User: The target is a phage tail assembly chaperone from Pseudomonas, possibly just one domain of it: MYFYSATNRGFYERATHGADMPPDVCEVSADEYGRLMEAPSQGRVIVPDHKGRPMVADAPGLVFEQQCAVERAWRDDMLLKACAVRDRHRDEQELSRPTTLTQERFGELMLYIQKLRDWPQSPGFPIEGQRPVAPAWLAEQP

The starting design is a 71-residue minibinder: SIEEIIKELEKELEYAMINHQNVFNRYKYYVHKKGKKPDEEVIKEYKEIIKKYYKLIKILQKILKILKKLQ

This is the structural model for those sequences.
Amino acid sequence: MYFYSATNRGFYERATHGADMPPDVCEVSADEYGRLMEAPSQGRVIVPDHKGRPMVADAPGLVFEQQCAVERAWRDDMLLKACAVRDRHRDEQELSRPTTLTQERFGELMLYIQKLRDWPQSPGFPIEGQRPVAPAWLAEQP
Amino acid sequence: SIEEIIKELEKELEYAMINHQNVFNRYKYYVHKKGKKPDEEVIKEYKEIIKKYYKLIKILQKILKILKKLQ
């Protein structure tokens, strides 16, 4: 059982929100929800009709596609910078020199790199506020 | 001006609503994906994001309601 709010243009369910839902929700069966959300993907949005019930709109989701492109570009840029720091550390190890990063910091860097590579598959993608967070010390690197 | 602020907040509200709807749908697709048991940490992340957008939508609606009364 799903619930739809015309005011918030969104779906809700008890498993996530409990009783904390917009006051204008209407009930939407699982079958109706599935039908609404099986329409061709990107560019489709759900909007309220004149009765406050959910319907599919053909208006393109250009903002969503642009958000995805921006987030991939950001990830690629951050990955390039993080990998340069990783490569420097590995070069220092290969030359048997004192490394600029501690072992602990190198581990944090490698974890961050992994999160960057996985960003497009993560639940937070393409939401800017959900980006992988760089180690604070990384900004100190040339 | 108040009118410019209202327009900017209406854009932010539209983005928040679109993102909430999209992430809700991705969550349901993920948990109903055939042949795989959902990861509880991924479920937790989805729910937290969904709840954050709901809170953001409520805040933006309250602010817009106040600003529109001032016009």

Where do they meet?

Expert: Two binder helices lie against a target surface that includes Tyr2, the stretch from Asn8 to Pro22, Tyr33, Met37 and Ile46. It mixes aromatic and other nonpolar side chains with the acids Glu13 and Asp20. All structures and outcomes here are computational predictions, and none comes from an assay.

User: What does F24Y do, in the binder's first helix?

Expert: It is predicted to be strongly deleterious. Binder Phe24 nestles among the target's Tyr2, Phe11, Tyr12, Glu13 and Tyr33, whereas the tyrosine design cannot be placed reliably. Tyrosine adds only a hydroxyl, so this largely aromatic pocket may lack the room or a hydrogen-bond partner for it.

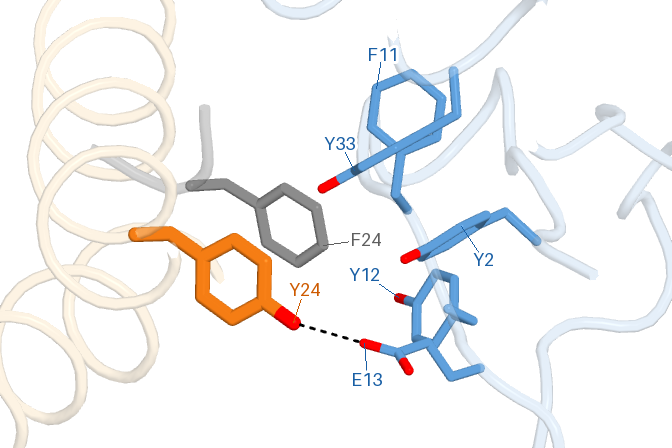
F24Y beside target Tyr2, Phe11, Tyr12, Glu13 and Tyr33, with the old side chain gray, the new one orange and target residues blue. Only one of the repeated predictions is pictured each time, with dashes for its possible hydrogen bonds; a bond that most other predictions lack is treated as absent in the text.

User: And F24I?

Expert: This too is predicted to be strongly deleterious, with no dependable binding mode. Isoleucine is hydrophobic, but it is shorter and branched, and probably cannot fill the space that a flat ring occupies between the target's aromatics.

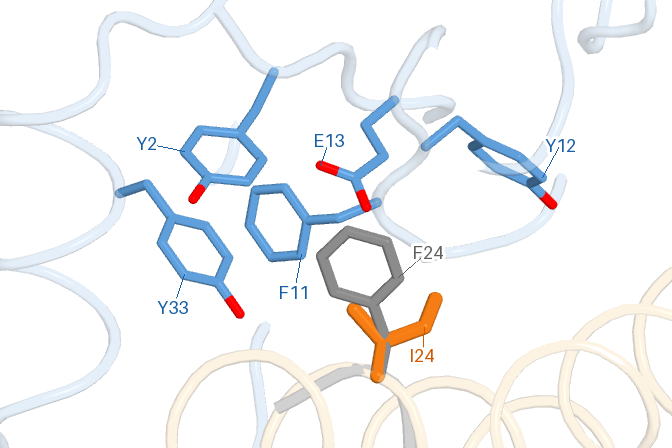
F24I laid onto the earlier design's pose, with target Tyr2, Phe11, Tyr12, Glu13 and Tyr33.

User: What about the next position, with N25H?

Expert: The edit is predicted to be beneficial, and this becomes the best design so far. Binder Asn25 hydrogen-bonds to target Tyr33 and touches Met37, while histidine keeps only the Met37 contact. Its ring may suit methionine better than a small amide does, but the contacts alone don't explain the gain.

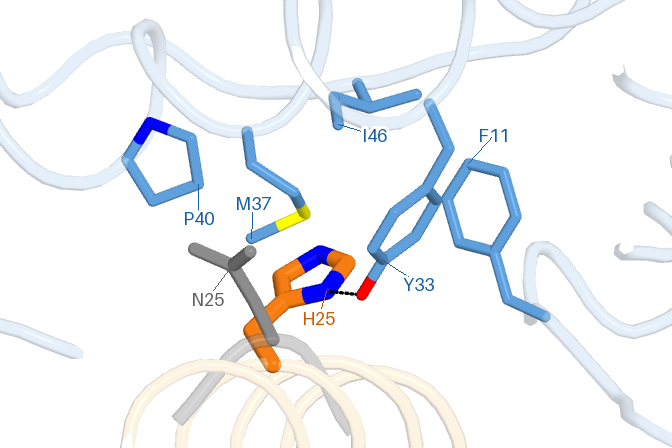
N25H with target Phe11, Tyr33, Met37, Pro40 and Ile46.

User: Suppose that design takes F24Y together with Q61E.

Expert: The pair is predicted to be strongly deleterious, leaving the binder's placement uncertain. Gln61, on the binder's second helix, normally hydrogen-bonds to target Asn8, and glutamate puts a charge there. Since F24Y does similar damage alone, this says little about Q61E.

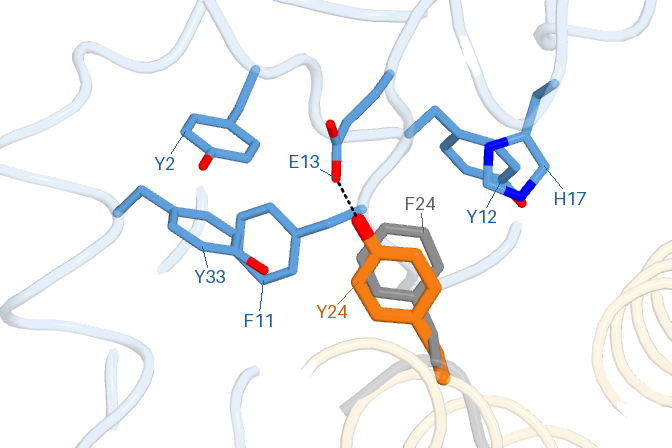
F24Y with target Tyr2, Phe11, Tyr12, Glu13, His17 and Tyr33.

User: How does K47R fare, on the second helix?

Expert: It is predicted to be neutral and is not kept. Binder Lys47 hydrogen-bonds to the backbone of target Ala15 and rests against Thr16. Arginine touches both but loses that bond. Elsewhere, binder Tyr27 gains a hydrogen bond to target Glu13, Ile50 reaches target Thr16, and Ile57 leaves target Asn8. These exchanges seem to balance.

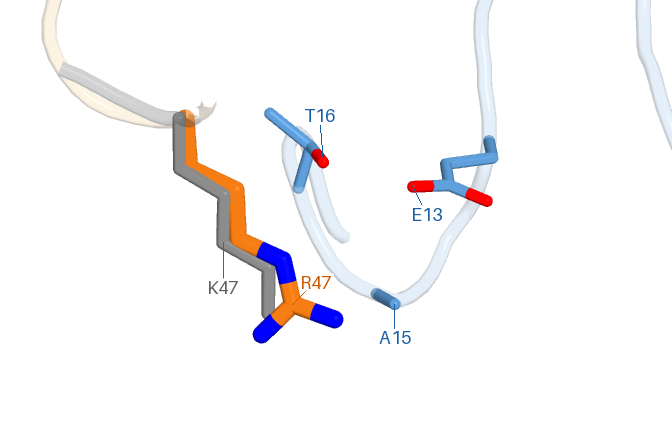
K47R with target Glu13, Ala15 and Thr16.

User: And the same swap one turn along, K51R?

Expert: That is also predicted to be neutral, so the lysine stays. Both side chains at binder position 51 lean on target Thr16, and arginine adds a hydrogen bond to its backbone. The bond may bring little because water competes for the same groups.

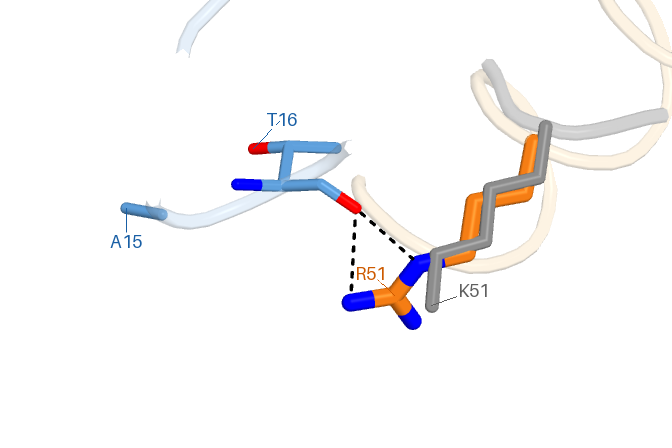
K51R with target Ala15 and Thr16.

User: What happens with F24V plus K47N?

Expert: Together they are predicted to be strongly deleterious, and no credible complex emerges. Valine is much smaller than the ring it replaces in the target's pocket, and asparagine shortens and neutralizes the side chain facing target Ala15 and Thr16. The other results at position 24 make valine a suspect, but the two effects cannot be separated.

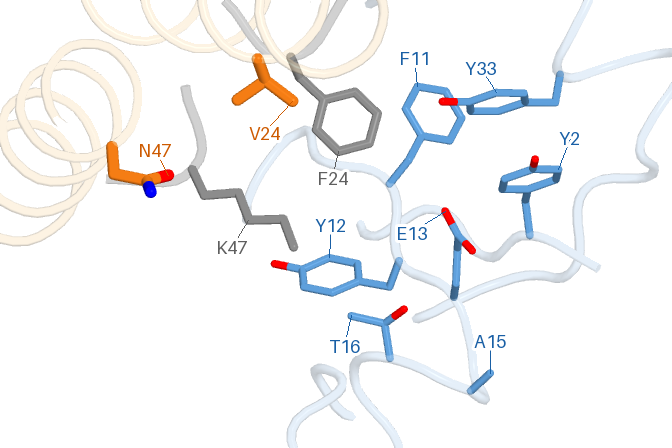
F24V and K47N with target Tyr2, Phe11, Tyr12, Glu13, Ala15, Thr16 and Tyr33.

User: What about V42P with Y54N?

Expert: This design is predicted to be strongly deleterious, with no well-defined position on the target. Binder Tyr54 spreads across target Tyr12, His17, Asp20, Met21 and Pro22, a surface too broad for asparagine to cover. Binder Val42 only grazes target Pro123, but proline could distort the second helix. Either edit, or both, may be responsible.

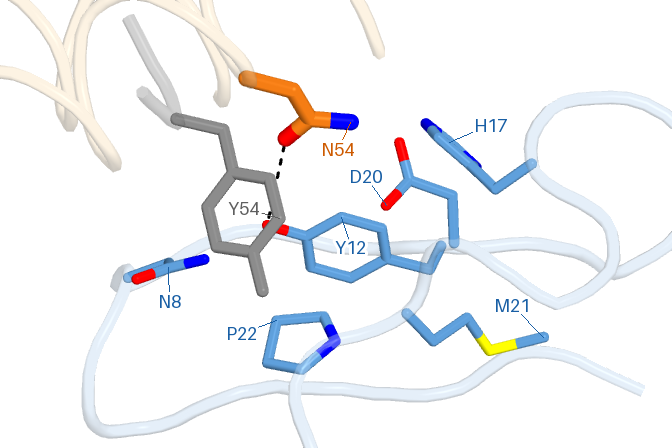
Y54N with target Asn8, Tyr12, His17, Asp20, Met21 and Pro22.

User: Does Y15I change anything?

Expert: It is predicted to be neutral and is set aside. Binder Tyr15, on the first helix, touches target Val63 in the starting model, but has no consistent partner in the best design so far. Neither does isoleucine, which is probably why the swap matters so little.

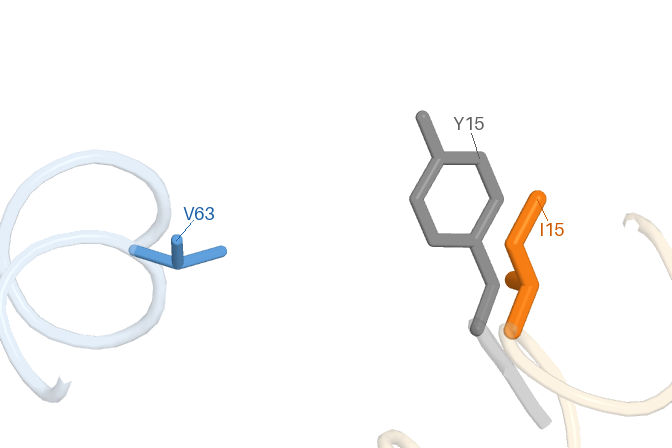
Y15I with target Val63.

User: How about Q21F, on the same helix?

Expert: This edit is predicted to be beneficial, and it joins N25H in the best design so far. Binder Gln21 hydrogen-bonds to the backbone of target Arg9 and Ile46. Phenylalanine gives up those bonds, keeps contact with Ile46, and reaches the target's Phe11, Met37 and Pro40. Covering this nonpolar patch appears to be worth more than the lost bonds. Binder His20 also gains a hydrogen bond to target His17.

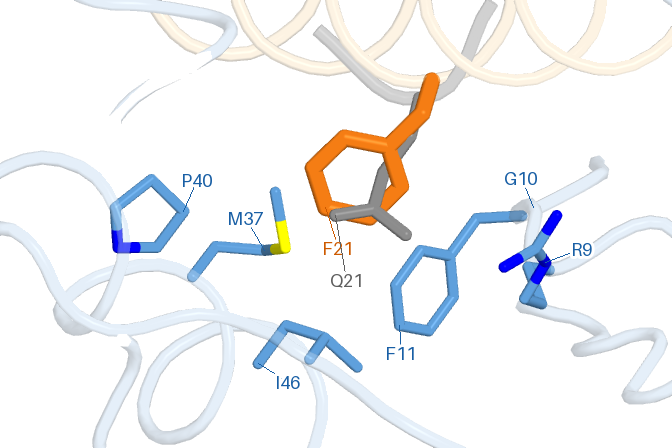
Q21F with target Arg9, Gly10, Phe11, Met37, Pro40 and Ile46.

User: What if K28H and K47R are added together?

Expert: The combination is predicted to be beneficial, so both are carried forward. Binder Lys28, on the first helix, touches target Tyr2 and Tyr33 and forms a salt bridge with Glu13. His28 instead lies against Tyr33 and Met37, while binder Arg47 takes over the bridge to Glu13 and stays beside Ala15 and Thr16.

Nearby, binder His25 gains a hydrogen bond to the backbone of target Met37 and a contact with Pro40. Binder Tyr27 bonds to target Glu13, and His20 loses its bond to target His17. K47R alone is neutral in an earlier design, so the edits may cooperate, with histidine freeing Glu13 for arginine. K28H is never tried alone, so neither can take sole credit.

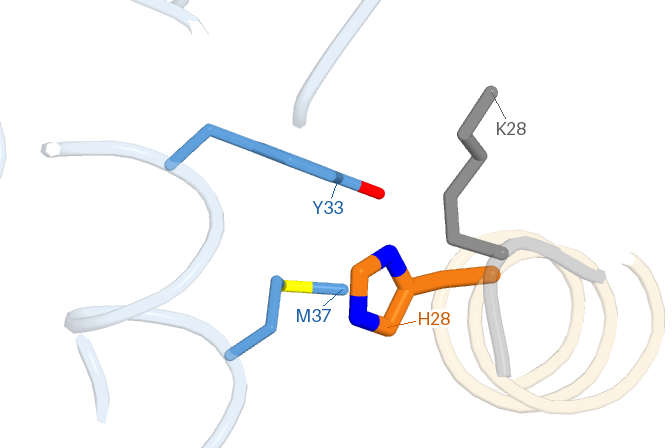
K28H with target Tyr33 and Met37, the old binder laid onto the new pose.

User: What does H20I do to that design?

Expert: It is predicted to be strongly deleterious. Binder His20, a turn before Phe24, sits against target Tyr12, and with isoleucine there is no trustworthy model of the complex. A flat, polar ring may fit here where a branched hydrocarbon cannot, though that one contact hardly explains so large a loss.

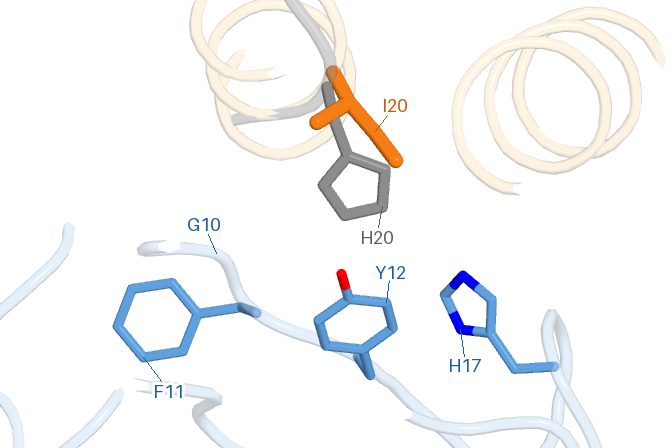
H20I laid onto the earlier design's pose, with target Gly10, Phe11, Tyr12 and His17.

User: And K51R in this new background?

Expert: Once again it is predicted to be neutral, and it is not adopted. Arginine keeps the lysine's contact with target Thr16 and adds the same backbone hydrogen bond as before. Either long, basic side chain seems to serve.

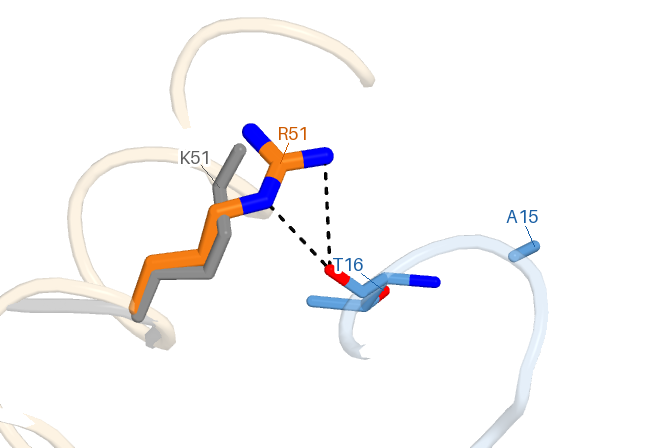
K51R with target Ala15 and Thr16.

User: What about Y46F, on the second helix?

Expert: Removing this hydroxyl is predicted to be neutral, and the tyrosine remains. Binder Tyr46 touches target Pro123 in the starting model, but in the best design so far neither ring makes a lasting contact, so the hydroxyl probably contributes little.

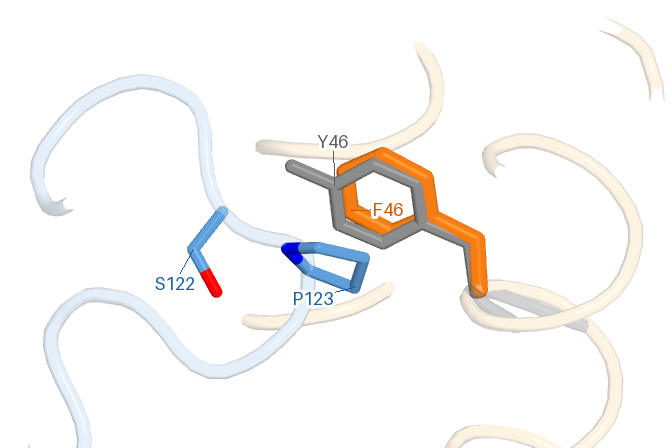
Y46F with target Ser122 and Pro123, the old binder laid onto the new pose.

User: What if H25N restores the original residue at that position?

Expert: The reversal is predicted to be deleterious, so histidine stays. Asparagine still touches target Met37, but loses the bond to its backbone and the contact with Pro40. Binder His28 trades target Met37 for a hydrogen bond to Tyr2, and binder Arg47 loses its salt bridge to target Glu13. His25 may therefore help hold its neighbours in place.

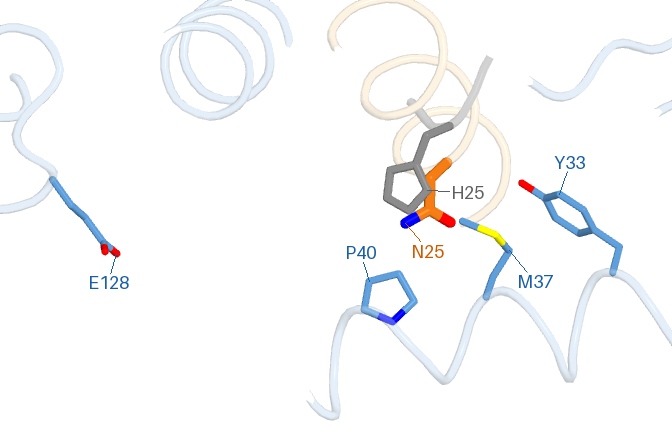
H25N with target Tyr33, Met37, Pro40 and Glu128.

User: And F21Q together with H25N?

Expert: That pair is predicted to be strongly deleterious. The losses seen with H25N recur, and binder Gln21 only brushes target Arg9, Phe11 and Ile46, without regaining its earlier hydrogen bonds. The drop is larger than for H25N alone, which supports a separate contribution from Phe21 on the nonpolar patch.

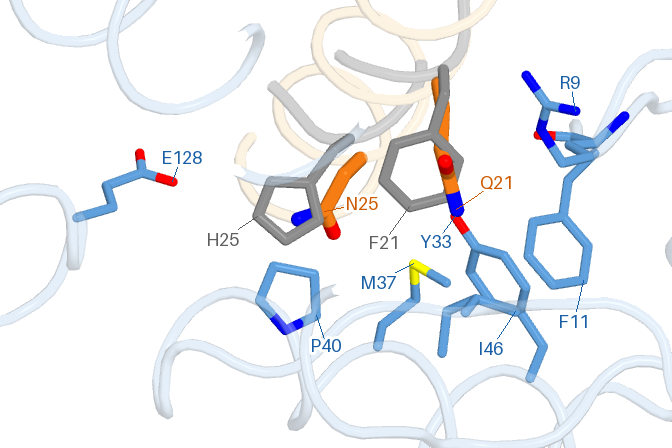
F21Q and H25N with target Arg9, Phe11, Tyr33, Met37, Pro40, Ile46 and Glu128.

User: How does R47M turn out?

Expert: It is predicted to be strongly deleterious. Methionine still reaches target Ala15 and Thr16, but it cannot form the salt bridge with Glu13, and the binder shifts on the target. With binder Lys28 already replaced, the positive charge at position 47 probably matters for anchoring.

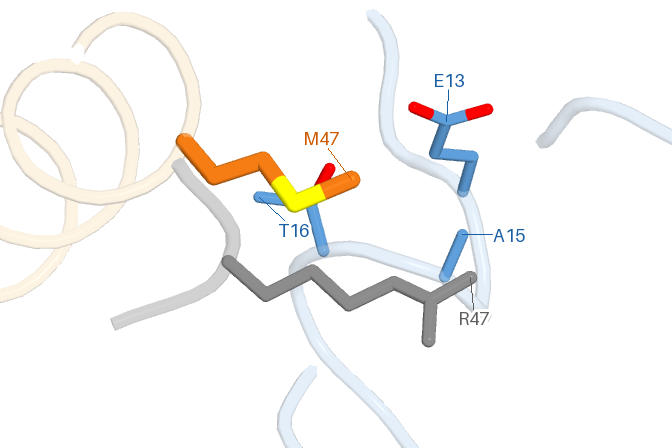
R47M with target Glu13, Ala15 and Thr16.

User: Which design is best overall?

Expert: The one carrying Q21F, N25H, K28H and K47R, which has a confidently modelled interface and is predicted to bind far better than the start: SIEEIIKELEKELEYAMINHFNVFHRYHYYVHKKGKKPDEEVIKEYREIIKKYYKLIKILQKILKILKKLQ

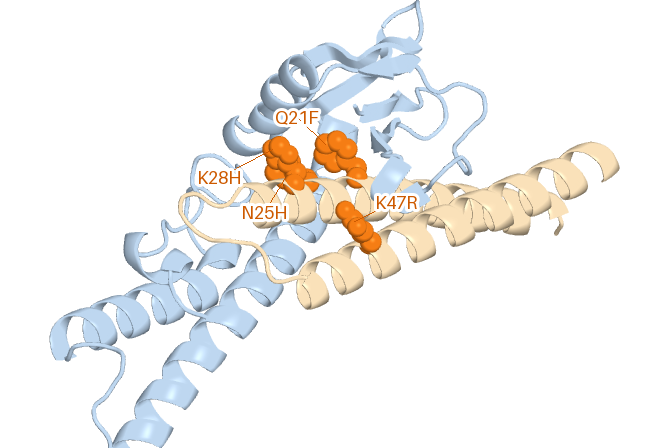
The whole final complex, with the target pale blue, the binder pale orange and side chains that differ from the start as orange spheres.

User: So what does this target want from a binder?

Expert: The predictions favor a row of rings along the binder's first helix. Phe24 fills the pocket lined by target Tyr2, Phe11, Tyr12 and Tyr33, and Phe21 covers target Phe11, Met37, Pro40 and Ile46. Binder His20 meets target Tyr12, while His25 and His28 flank target Met37, with His25 bonding to its backbone.

On the second helix, they favor a long, positive side chain at 47, with arginine pairing with target Glu13 when position 28 is histidine. Binder Tyr54 covers the surface around target Tyr12 and Pro22 and seems worth keeping, although it is only changed alongside another edit. Positions 15, 46 and 51 tolerate the swaps tried without gaining from them.

The predictions argue against a hydroxyl or a branched aliphatic side chain at 24, isoleucine at 20, a return to amides at 21 and 25, and uncharged methionine at 47. Overall, they favor well-fitted rings and a well-placed charge over simply adding hydrogen bonds.